Biochemist: The target is a porin family protein from Aurantiacibacter xanthus: MATPASAGSVVAEANGARSEGVWGGEVGGGYQIGGYGFALRPMVGTLIYRGDDDRYRMETFSNGQSRCRDLTSGAFASDRKCDDTSFKLYGKLEASFTLPASIEIGAGGRYDGGKVRPYGLVSYPLAPALRVHGNVGEEYLALGVRASF

The starting antibody Fv, with heavy and light chains each numbered sequentially, is: VH: EVQLQESGPSLVKPSQTLSLTCSVTGDSSSFDGWSWIRKFPGNKLEYMGYILLFDFTIYHPSLKSRISITRDTSKNQHYLQLSSVTTEDTATYYCANVNMEYWGEGTLVTVSA VL: DIVLTQSPATLSVTPGDSVSLSCRASQSVGDHLHWYQQKSHESPRLLIKYASVLESGIPSRFSGSGSGTDFTLSINSVETEDFGMYFCQQDGRLPLTFGGGTKLEIK

Structure prediction before any mutation:
Amino acid sequence: MATPASAGSVVAEANGARSEGVWGGEVGGGYQIGGYGFALRPMVGTLIYRGDDDRYRMETFSNGQSRCRDLTSGAFASDRKCDDTSFKLYGKLEASFTLPASIEIGAGGRYDGGKVRPYGLVSYPLAPALRVHGNVGEEYLALGVRASF
Amino acid sequence: EVQLQESGPSLVKPSQTLSLTCSVTGDSSSFDGWSWIRKFPGNKLEYMGYILLFDFTIYHPSLKSRISITRDTSKNQHYLQLSSVTTEDTATYYCANVNMEYWGEGTLVTVSA
Amino acid sequence: DIVLTQSPATLSVTPGDSVSLSCRASQSVGDHLHWYQQKSHESPRLLIKYASVLESGIPSRFSGSGSGTDFTLSINSVETEDFGMYFCQQDGRLPLTFGGGTKLEIK
Repeated sequence: MATPASAGSVVAEANGARSEGVWGGEVGGGYQIGGYGFALRPMVGTLIYRGDDDRYRMETFSNGQSRCRDLTSGAFASDRKCDDTSFKLYGKLEASFTLPASIEIGAGGRYDGGKVRPYGLVSYPLAPALRVHGNVGEEYLALGVRASF
Repeated sequence: EVQLQESGPSLVKPSQTLSLTCSVTGDSSSFDGWSWIRKFPGNKLEYMGYILLFDFTIYHPSLKSRISITRDTSKNQHYLQLSSVTTEDTATYYCANVNMEYWGEGTLVTVSA
Repeated sequence: DIVLTQSPATLSVTPGDSVSLSCRASQSVGDHLHWYQQKSHESPRLLIKYASVLESGIPSRFSGSGSGTDFTLSINSVETEDFGMYFCQQDGRLPLTFGGGTKLEIK
């Protein structure tokens, strides 16, 4: 039995966020099934943030070579650990309702390898094909924009 | 109340750059962005693009290589540039706020040798 | 790109008639469908936003309905000032697109 082709849209997001105690930027994309009334929105993306430089420091020795040191253990660490910019992948699944005047309310779950963190969401049109949205949940806050293609 | 007015040349030669200015008067403090739209002969409307806060722009893909939308907030003006025009760019050009609630009067631009 | 197909292309009516104008999207735009009126020698005027929300200052004889792919603009008891072009426009997905228009003219 063939199902009717369901119309959907590709979405992209860019947010300022605090996740698991870390401030950063989120950039992600996904797909929205539905739109007015009920919608489902699976998404994947990355949180871009500063690494923990209280623990790792690049040391330069008298011969001009540099090595990353773990300041808590005193051992050398991968040079990647001294990188000032880090990323962490995430997945989201959102479910929402669009009310009259294009107000969207809903809920979602965010996963980045640890616990699934639930959140509530709201959105409103900002510009053509662009919505402002806010997410508020346990160990997760975000404010940003979502574009639809 | 806000008013928008397009200005610029009404005749442009092929291969030149079309440059238009939109001047905004009245209370525009609630508006976060500006759009350009054109209407071809035969009543066909085309959305060209918009500019938002922090100069974020979105352009129609067919125009992306030729179009530039910029603004000068100190003058309450925003600008359209369309390079390498052809006779197919002959249209009435409108500026509007980003959600197209308020429109300028429009200006006819003819591209002809 | 989302193609918006408006029908009929021309609609000839007598003042006082009630009419419906159709707009069909090639893919769902949710509620992101807006209606504009353009009279001769005037700029477009927003009538209906988000499929069904009447813009401030627009007479209540105008109404909109639909969602997804099928949308209707209705005018209850057409007045002489209503003749002109009507366009639907979607902003649910990039690029933004307009319909081809329906001309409402006096019979």

Where does it sit?

Structural biologist: The heavy chain meets target Ala127 and Pro128, while the light chain reaches Ser102, Pro125, Pro128, Ala129, Arg131 and both ends of the sequence. Every structure and effect on binding here comes from computation, not experiment.

Biochemist: What does heavy p.Asn99Met + light p.Asp31Val do?

Structural biologist: It is predicted to be very damaging. In CDR-H3, methionine rests against target Ala127 and Pro128, which asparagine only grazed. But in CDR-L1, valine cannot keep aspartate's hydrogen bond to target Ser102, and light His32 loses its bond to target Arg131.

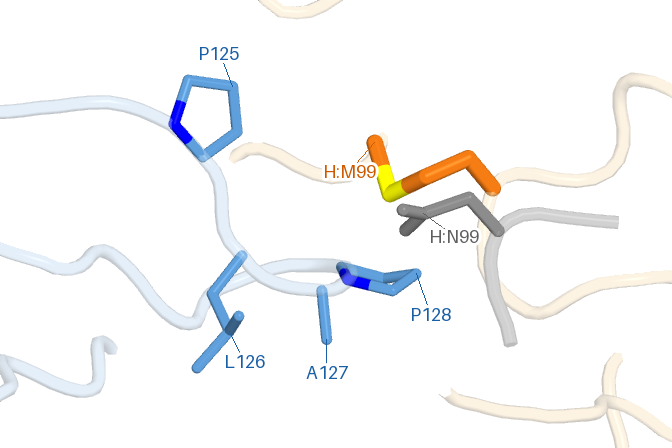
Heavy p.Asn99Met near target Ala127 and Pro128, with the old side chain gray, the new orange and the target blue. Only one of the repeated predictions is pictured each time, with dashes for its possible hydrogen bonds; the description keeps to bonds found in a majority of the models.

Biochemist: And light p.Leu94Tyr, in CDR-L3?

Structural biologist: It is predicted to be tolerated, without displacing the incumbent, our best design so far. Contact with target Ala129 goes, but contact with Phe149 and the backbone hydrogen bond to Ser148 remain.

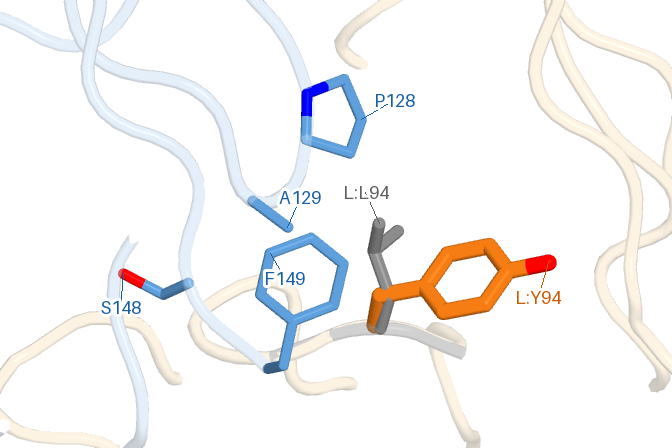
Light p.Leu94Tyr beside target Ala129, Ser148 and Phe149.

Biochemist: What about heavy p.Tyr50His + light p.Tyr50Leu?

Structural biologist: That variant is far less likely to bind, by the model, and cannot be placed reliably. The CDR-H2 tyrosine hydrogen-bonded to target Pro128's backbone, and the CDR-L2 tyrosine lay against Ser102 and Pro125. Either loss could matter.

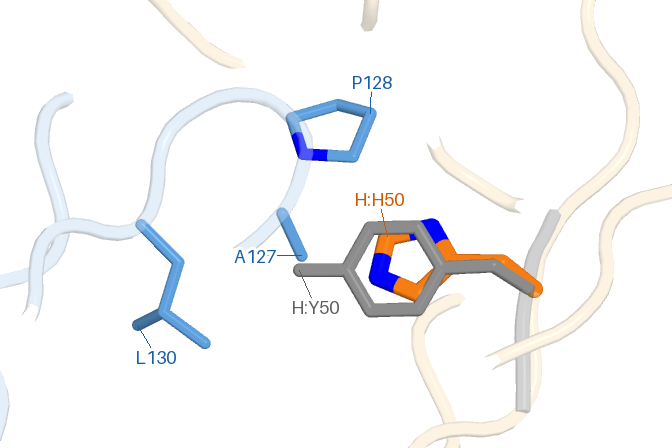
Heavy p.Tyr50His, overlaid on the earlier pose, near target Ala127 and Pro128.

Biochemist: Heavy p.Tyr50Phe + light p.Arg93Lys?

Structural biologist: The calculation strongly disfavors it. Phenylalanine still touches target Pro128 but lacks the hydroxyl for the hydrogen bond. In CDR-L3, lysine keeps arginine's contacts with target Gly8 and Phe149 but loses Ser9. The blame cannot be divided.

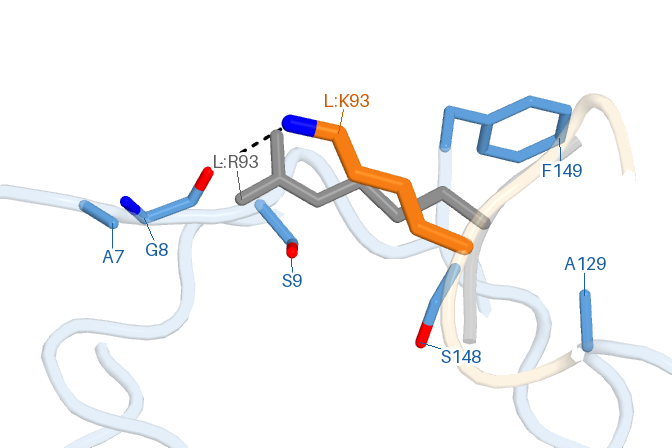
Light p.Arg93Lys near target Gly8, Ser9 and Phe149.

Biochemist: How does light p.Asp31Glu fare?

Structural biologist: It is predicted to be damaging. The charge is unchanged, but the longer side chain only brushes target Ser102, and light His32 again loses its bond to Arg131. Reach seems to matter.

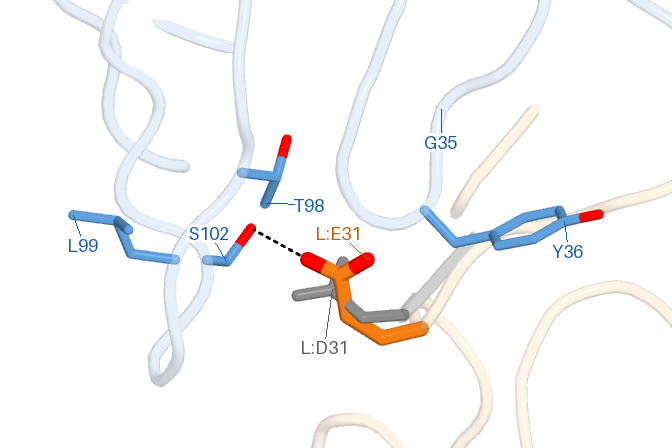
Light p.Asp31Glu near target Thr98 and Ser102.

Biochemist: And light p.Asp91Lys?

Structural biologist: It is heavily disfavored by the calculation, with no dependable pose. This CDR-L3 aspartate touches target Pro128 and bonds backbone to backbone with Ala129. Lysine has the same backbone, so its length or reversed charge is probably responsible.

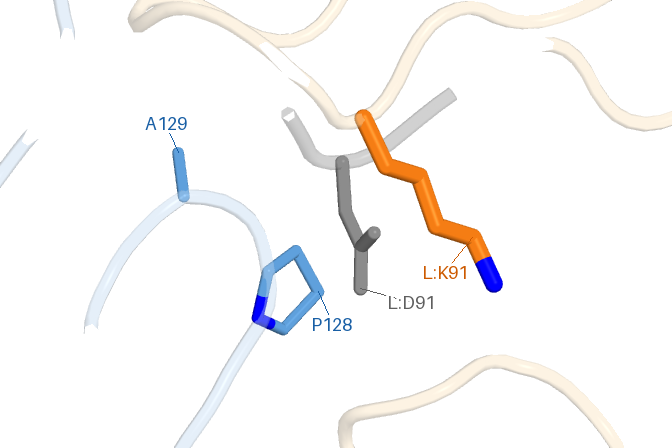
Light p.Asp91Lys near target Pro128 and Ala129.

Biochemist: What happens with light p.Asp31Gln?

Structural biologist: The model makes binding much less likely. Glutamine hydrogen-bonds to target Thr98's backbone instead of Ser102. Light His32 picks up Ser102, apparently without compensating.

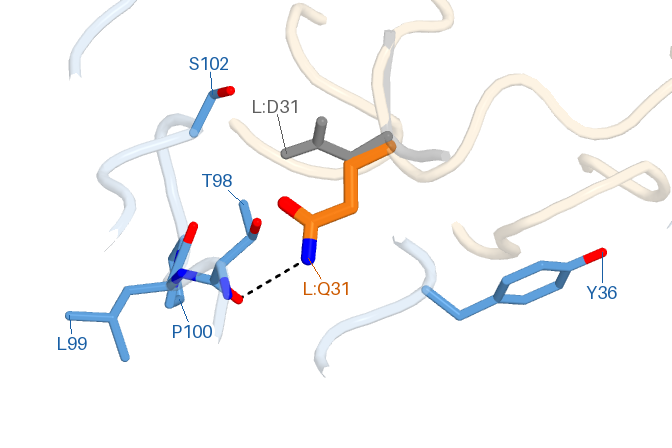
Light p.Asp31Gln near target Thr98 and Ser102.

Biochemist: And light p.Asp31Val alone?

Structural biologist: It is predicted to be severely damaging, leaving the pose uncertain. Valine's side chain cannot hydrogen-bond to target Ser102, and this mutation could by itself account for the first variant's result. A short acid seems to fit best, so the starting design remains the incumbent.

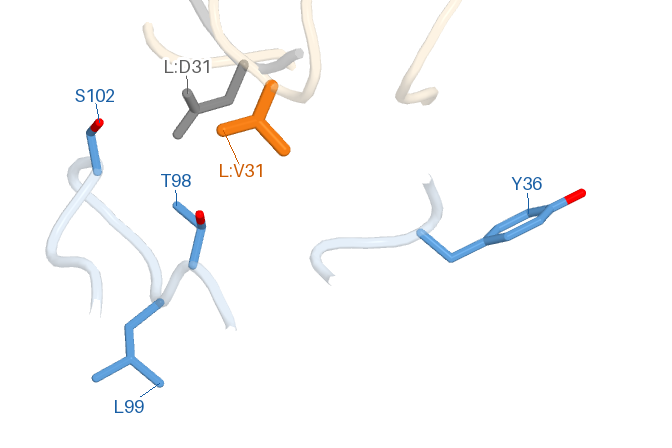
Light p.Asp31Val near target Thr98 and Ser102.

Biochemist: What about light p.Ser28Ala, in CDR-L1?

Structural biologist: It is predicted to be advantageous and becomes the incumbent. Serine hardly reached target Ala7, whereas alanine nestles against Gly35 and Tyr36. Light Gly30 gains a backbone hydrogen bond with Gly35, though framework Ser67 leaves Tyr36. A small nonpolar group may let the loops settle together.

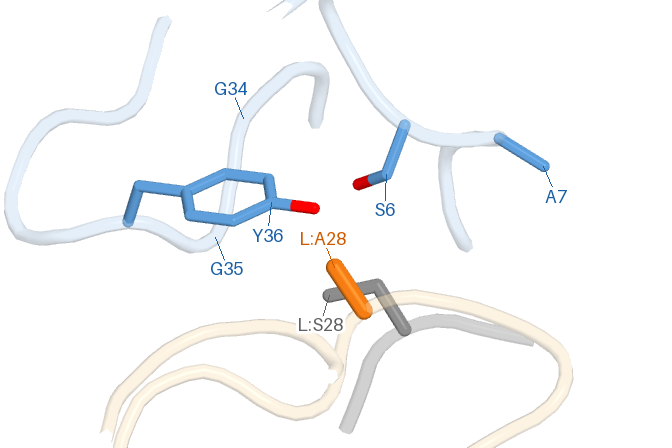
Light p.Ser28Ala near target Ala7, Gly35 and Tyr36.

Biochemist: Heavy p.Leu52Phe + light p.Gly92Tyr?

Structural biologist: The calculation favors the pair, and both are carried forward. In CDR-H2, phenylalanine extends leucine's contact with target Ala127 to the hydrophobic Leu126 and Leu130. In CDR-L3, tyrosine hydrogen-bonds to target Gln32, whereas glycine only skimmed Ala129 and Ser148. Either could supply the gain.

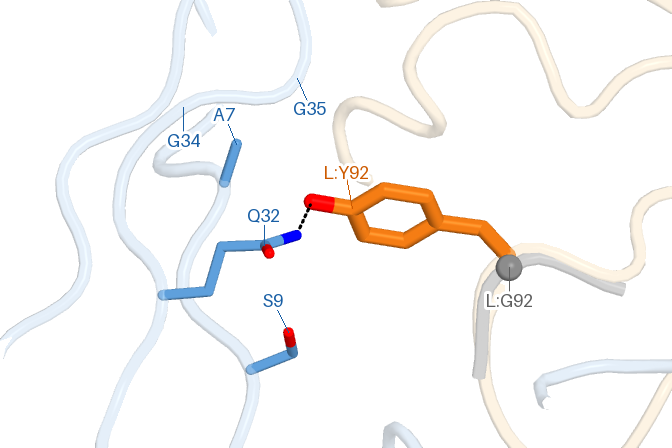
Light p.Gly92Tyr near target Gln32.

Biochemist: And light p.Tyr50Phe?

Structural biologist: It is predicted to be tolerated, and the incumbent stays. The ring still lies against target Ser102 and Pro125, so this hydroxyl looks dispensable.

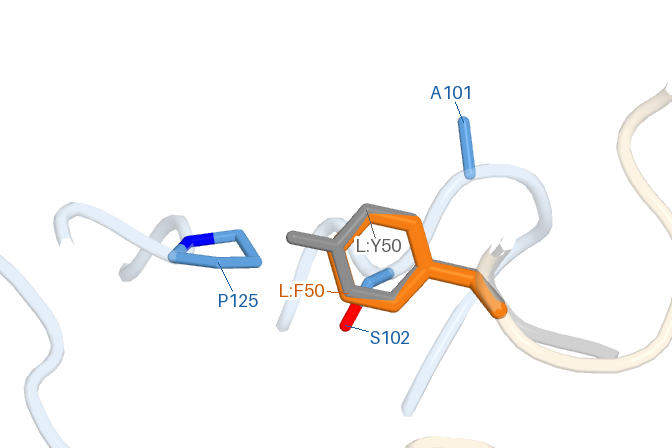
Light p.Tyr50Phe beside target Ser102 and Pro125.

Biochemist: What does light p.Gly30Gln + p.Tyr50Gly do?

Structural biologist: It is disfavored by the calculation. In CDR-L1, glutamine adds a hydrogen bond to target Thr98, and light Gln27 gains one to Gly8. But glycine at 50 scarcely reaches target Ser102, while light His32 and Val53 lose Pro125 and Ala101 respectively. Removing the ring plausibly outweighs the gains.

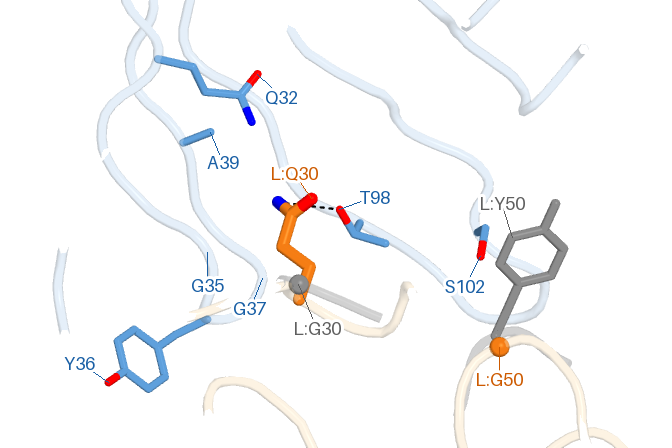
Light p.Gly30Gln + p.Tyr50Gly near target Gly35, Thr98 and Ser102.

Biochemist: Light p.Arg93Phe + p.Leu94Phe?

Structural biologist: By the model, that variant is far less likely to bind. Position 93 keeps only target Ser9, and 94 only its backbone bond to Ser148, so both lose Phe149. Despite new bonds elsewhere, light Gly30 and Asp31 lose theirs to target Gly35 and Ser102. Since tyrosine was tolerated at 94, I suspect the arginine's loss, but it is not isolated.

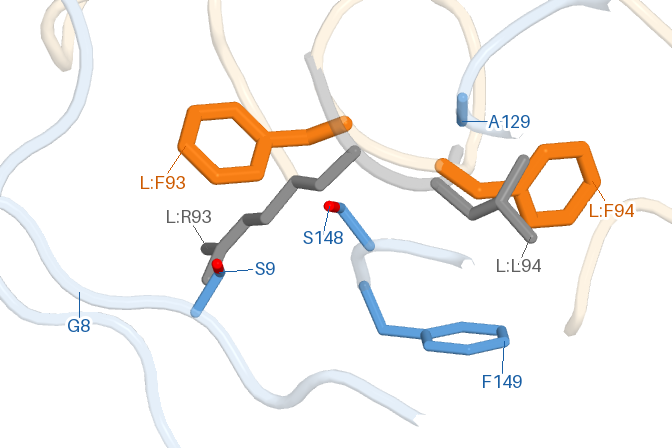
Light p.Arg93Phe + p.Leu94Phe near target Ser9, Ser148 and Phe149.

Biochemist: And light p.Gly30Asp + p.Leu96Ile?

Structural biologist: This variant is predicted to be advantageous and takes over as incumbent. Aspartate keeps glycine's backbone bond with target Gly35 and adds hydrogen bonds to Thr98 and Gly37's backbone. In CDR-L3, isoleucine touches target Pro128 as leucine did. The new contacts point to aspartate, though neither mutation appears alone.

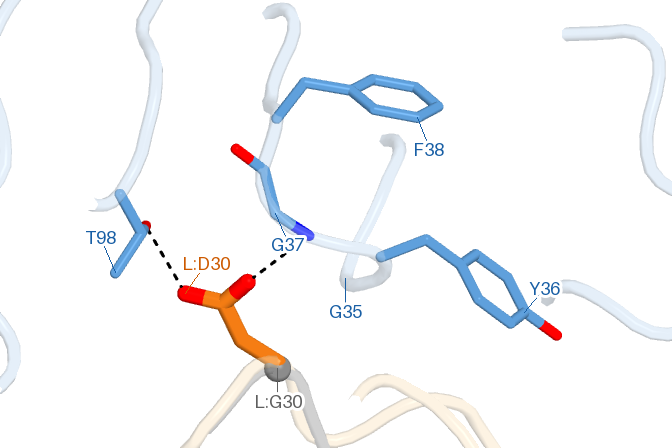
Light p.Gly30Asp near target Gly35, Gly37 and Thr98.

Biochemist: What about light p.Asp30Glu?

Structural biologist: The calculation is about neutral, so aspartate stays. Glutamate still bonds to target Thr98 and trades the bond to Gly37's backbone for one to Gly35's. This position seems more forgiving of length than 31.

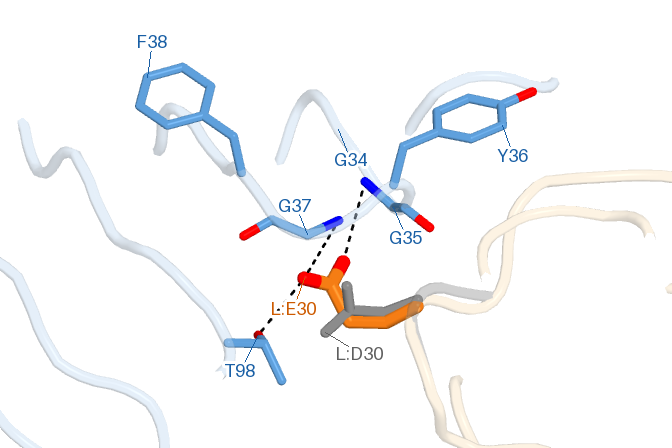
Light p.Asp30Glu near target Gly35, Gly37 and Thr98.

Biochemist: And light p.Leu94Gln?

Structural biologist: It is predicted to be tolerated, leaving leucine in place. Glutamine keeps the contacts with target Ala129 and Phe149 and the backbone bond to Ser148, which needs no particular side chain.

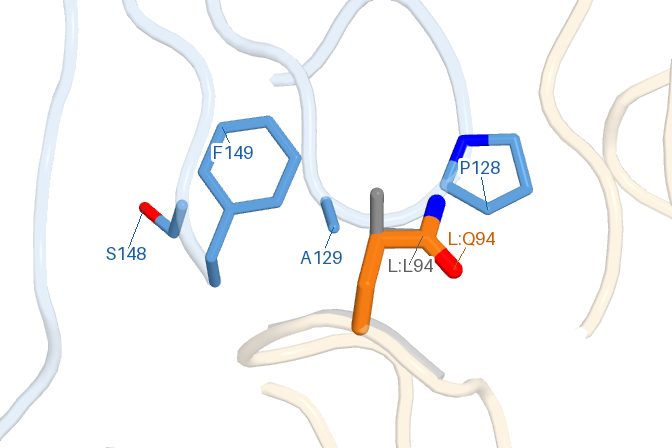
Light p.Leu94Gln beside target Ala129, Ser148 and Phe149.

Biochemist: Which design is best overall?

Structural biologist: The one with heavy p.Leu52Phe and light p.Ser28Ala + p.Gly30Asp + p.Gly92Tyr + p.Leu96Ile. It has a confidently modelled interface and is far more likely to bind than the start, by the model: VH: EVQLQESGPSLVKPSQTLSLTCSVTGDSSSFDGWSWIRKFPGNKLEYMGYIFLFDFTIYHPSLKSRISITRDTSKNQHYLQLSSVTTEDTATYYCANVNMEYWGEGTLVTVSA VL: DIVLTQSPATLSVTPGDSVSLSCRASQAVDDHLHWYQQKSHESPRLLIKYASVLESGIPSRFSGSGSGTDFTLSINSVETEDFGMYFCQQDYRLPITFGGGTKLEIK

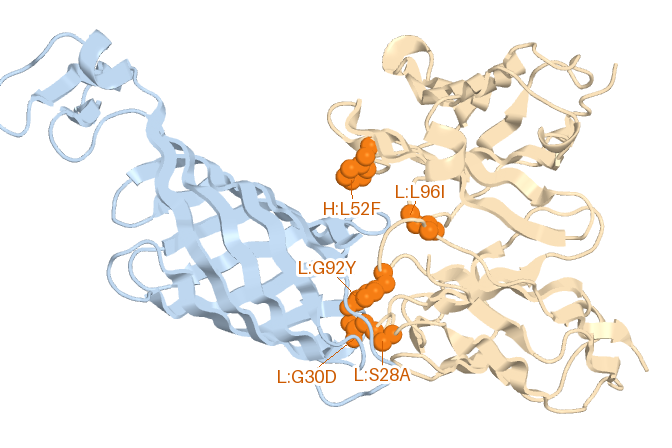
The final complex, target pale blue and binder pale orange, with side chains that differ from the start as orange spheres.

Biochemist: So what does this target want?

Structural biologist: In the light chain, the predictions favor alanine at 28 against target Gly35 and Tyr36, an acid at 30 for Thr98, aspartate at 31 for Ser102, and aspartate at 91 beside Pro128. Light 50 suits an aromatic ring over Pro125, while light 94 accepts leucine, tyrosine or glutamine.

From paired mutations, and so less certainly, they favor heavy Tyr50 and Phe52 along target residues 126 to 130, light Tyr92 for Gln32, and light Arg93 for Ser9 and Phe149. They argue against lengthening light Asp31 or making it nonpolar, putting lysine at light 91, and removing the ring at light 50 or the hydroxyl at heavy 50.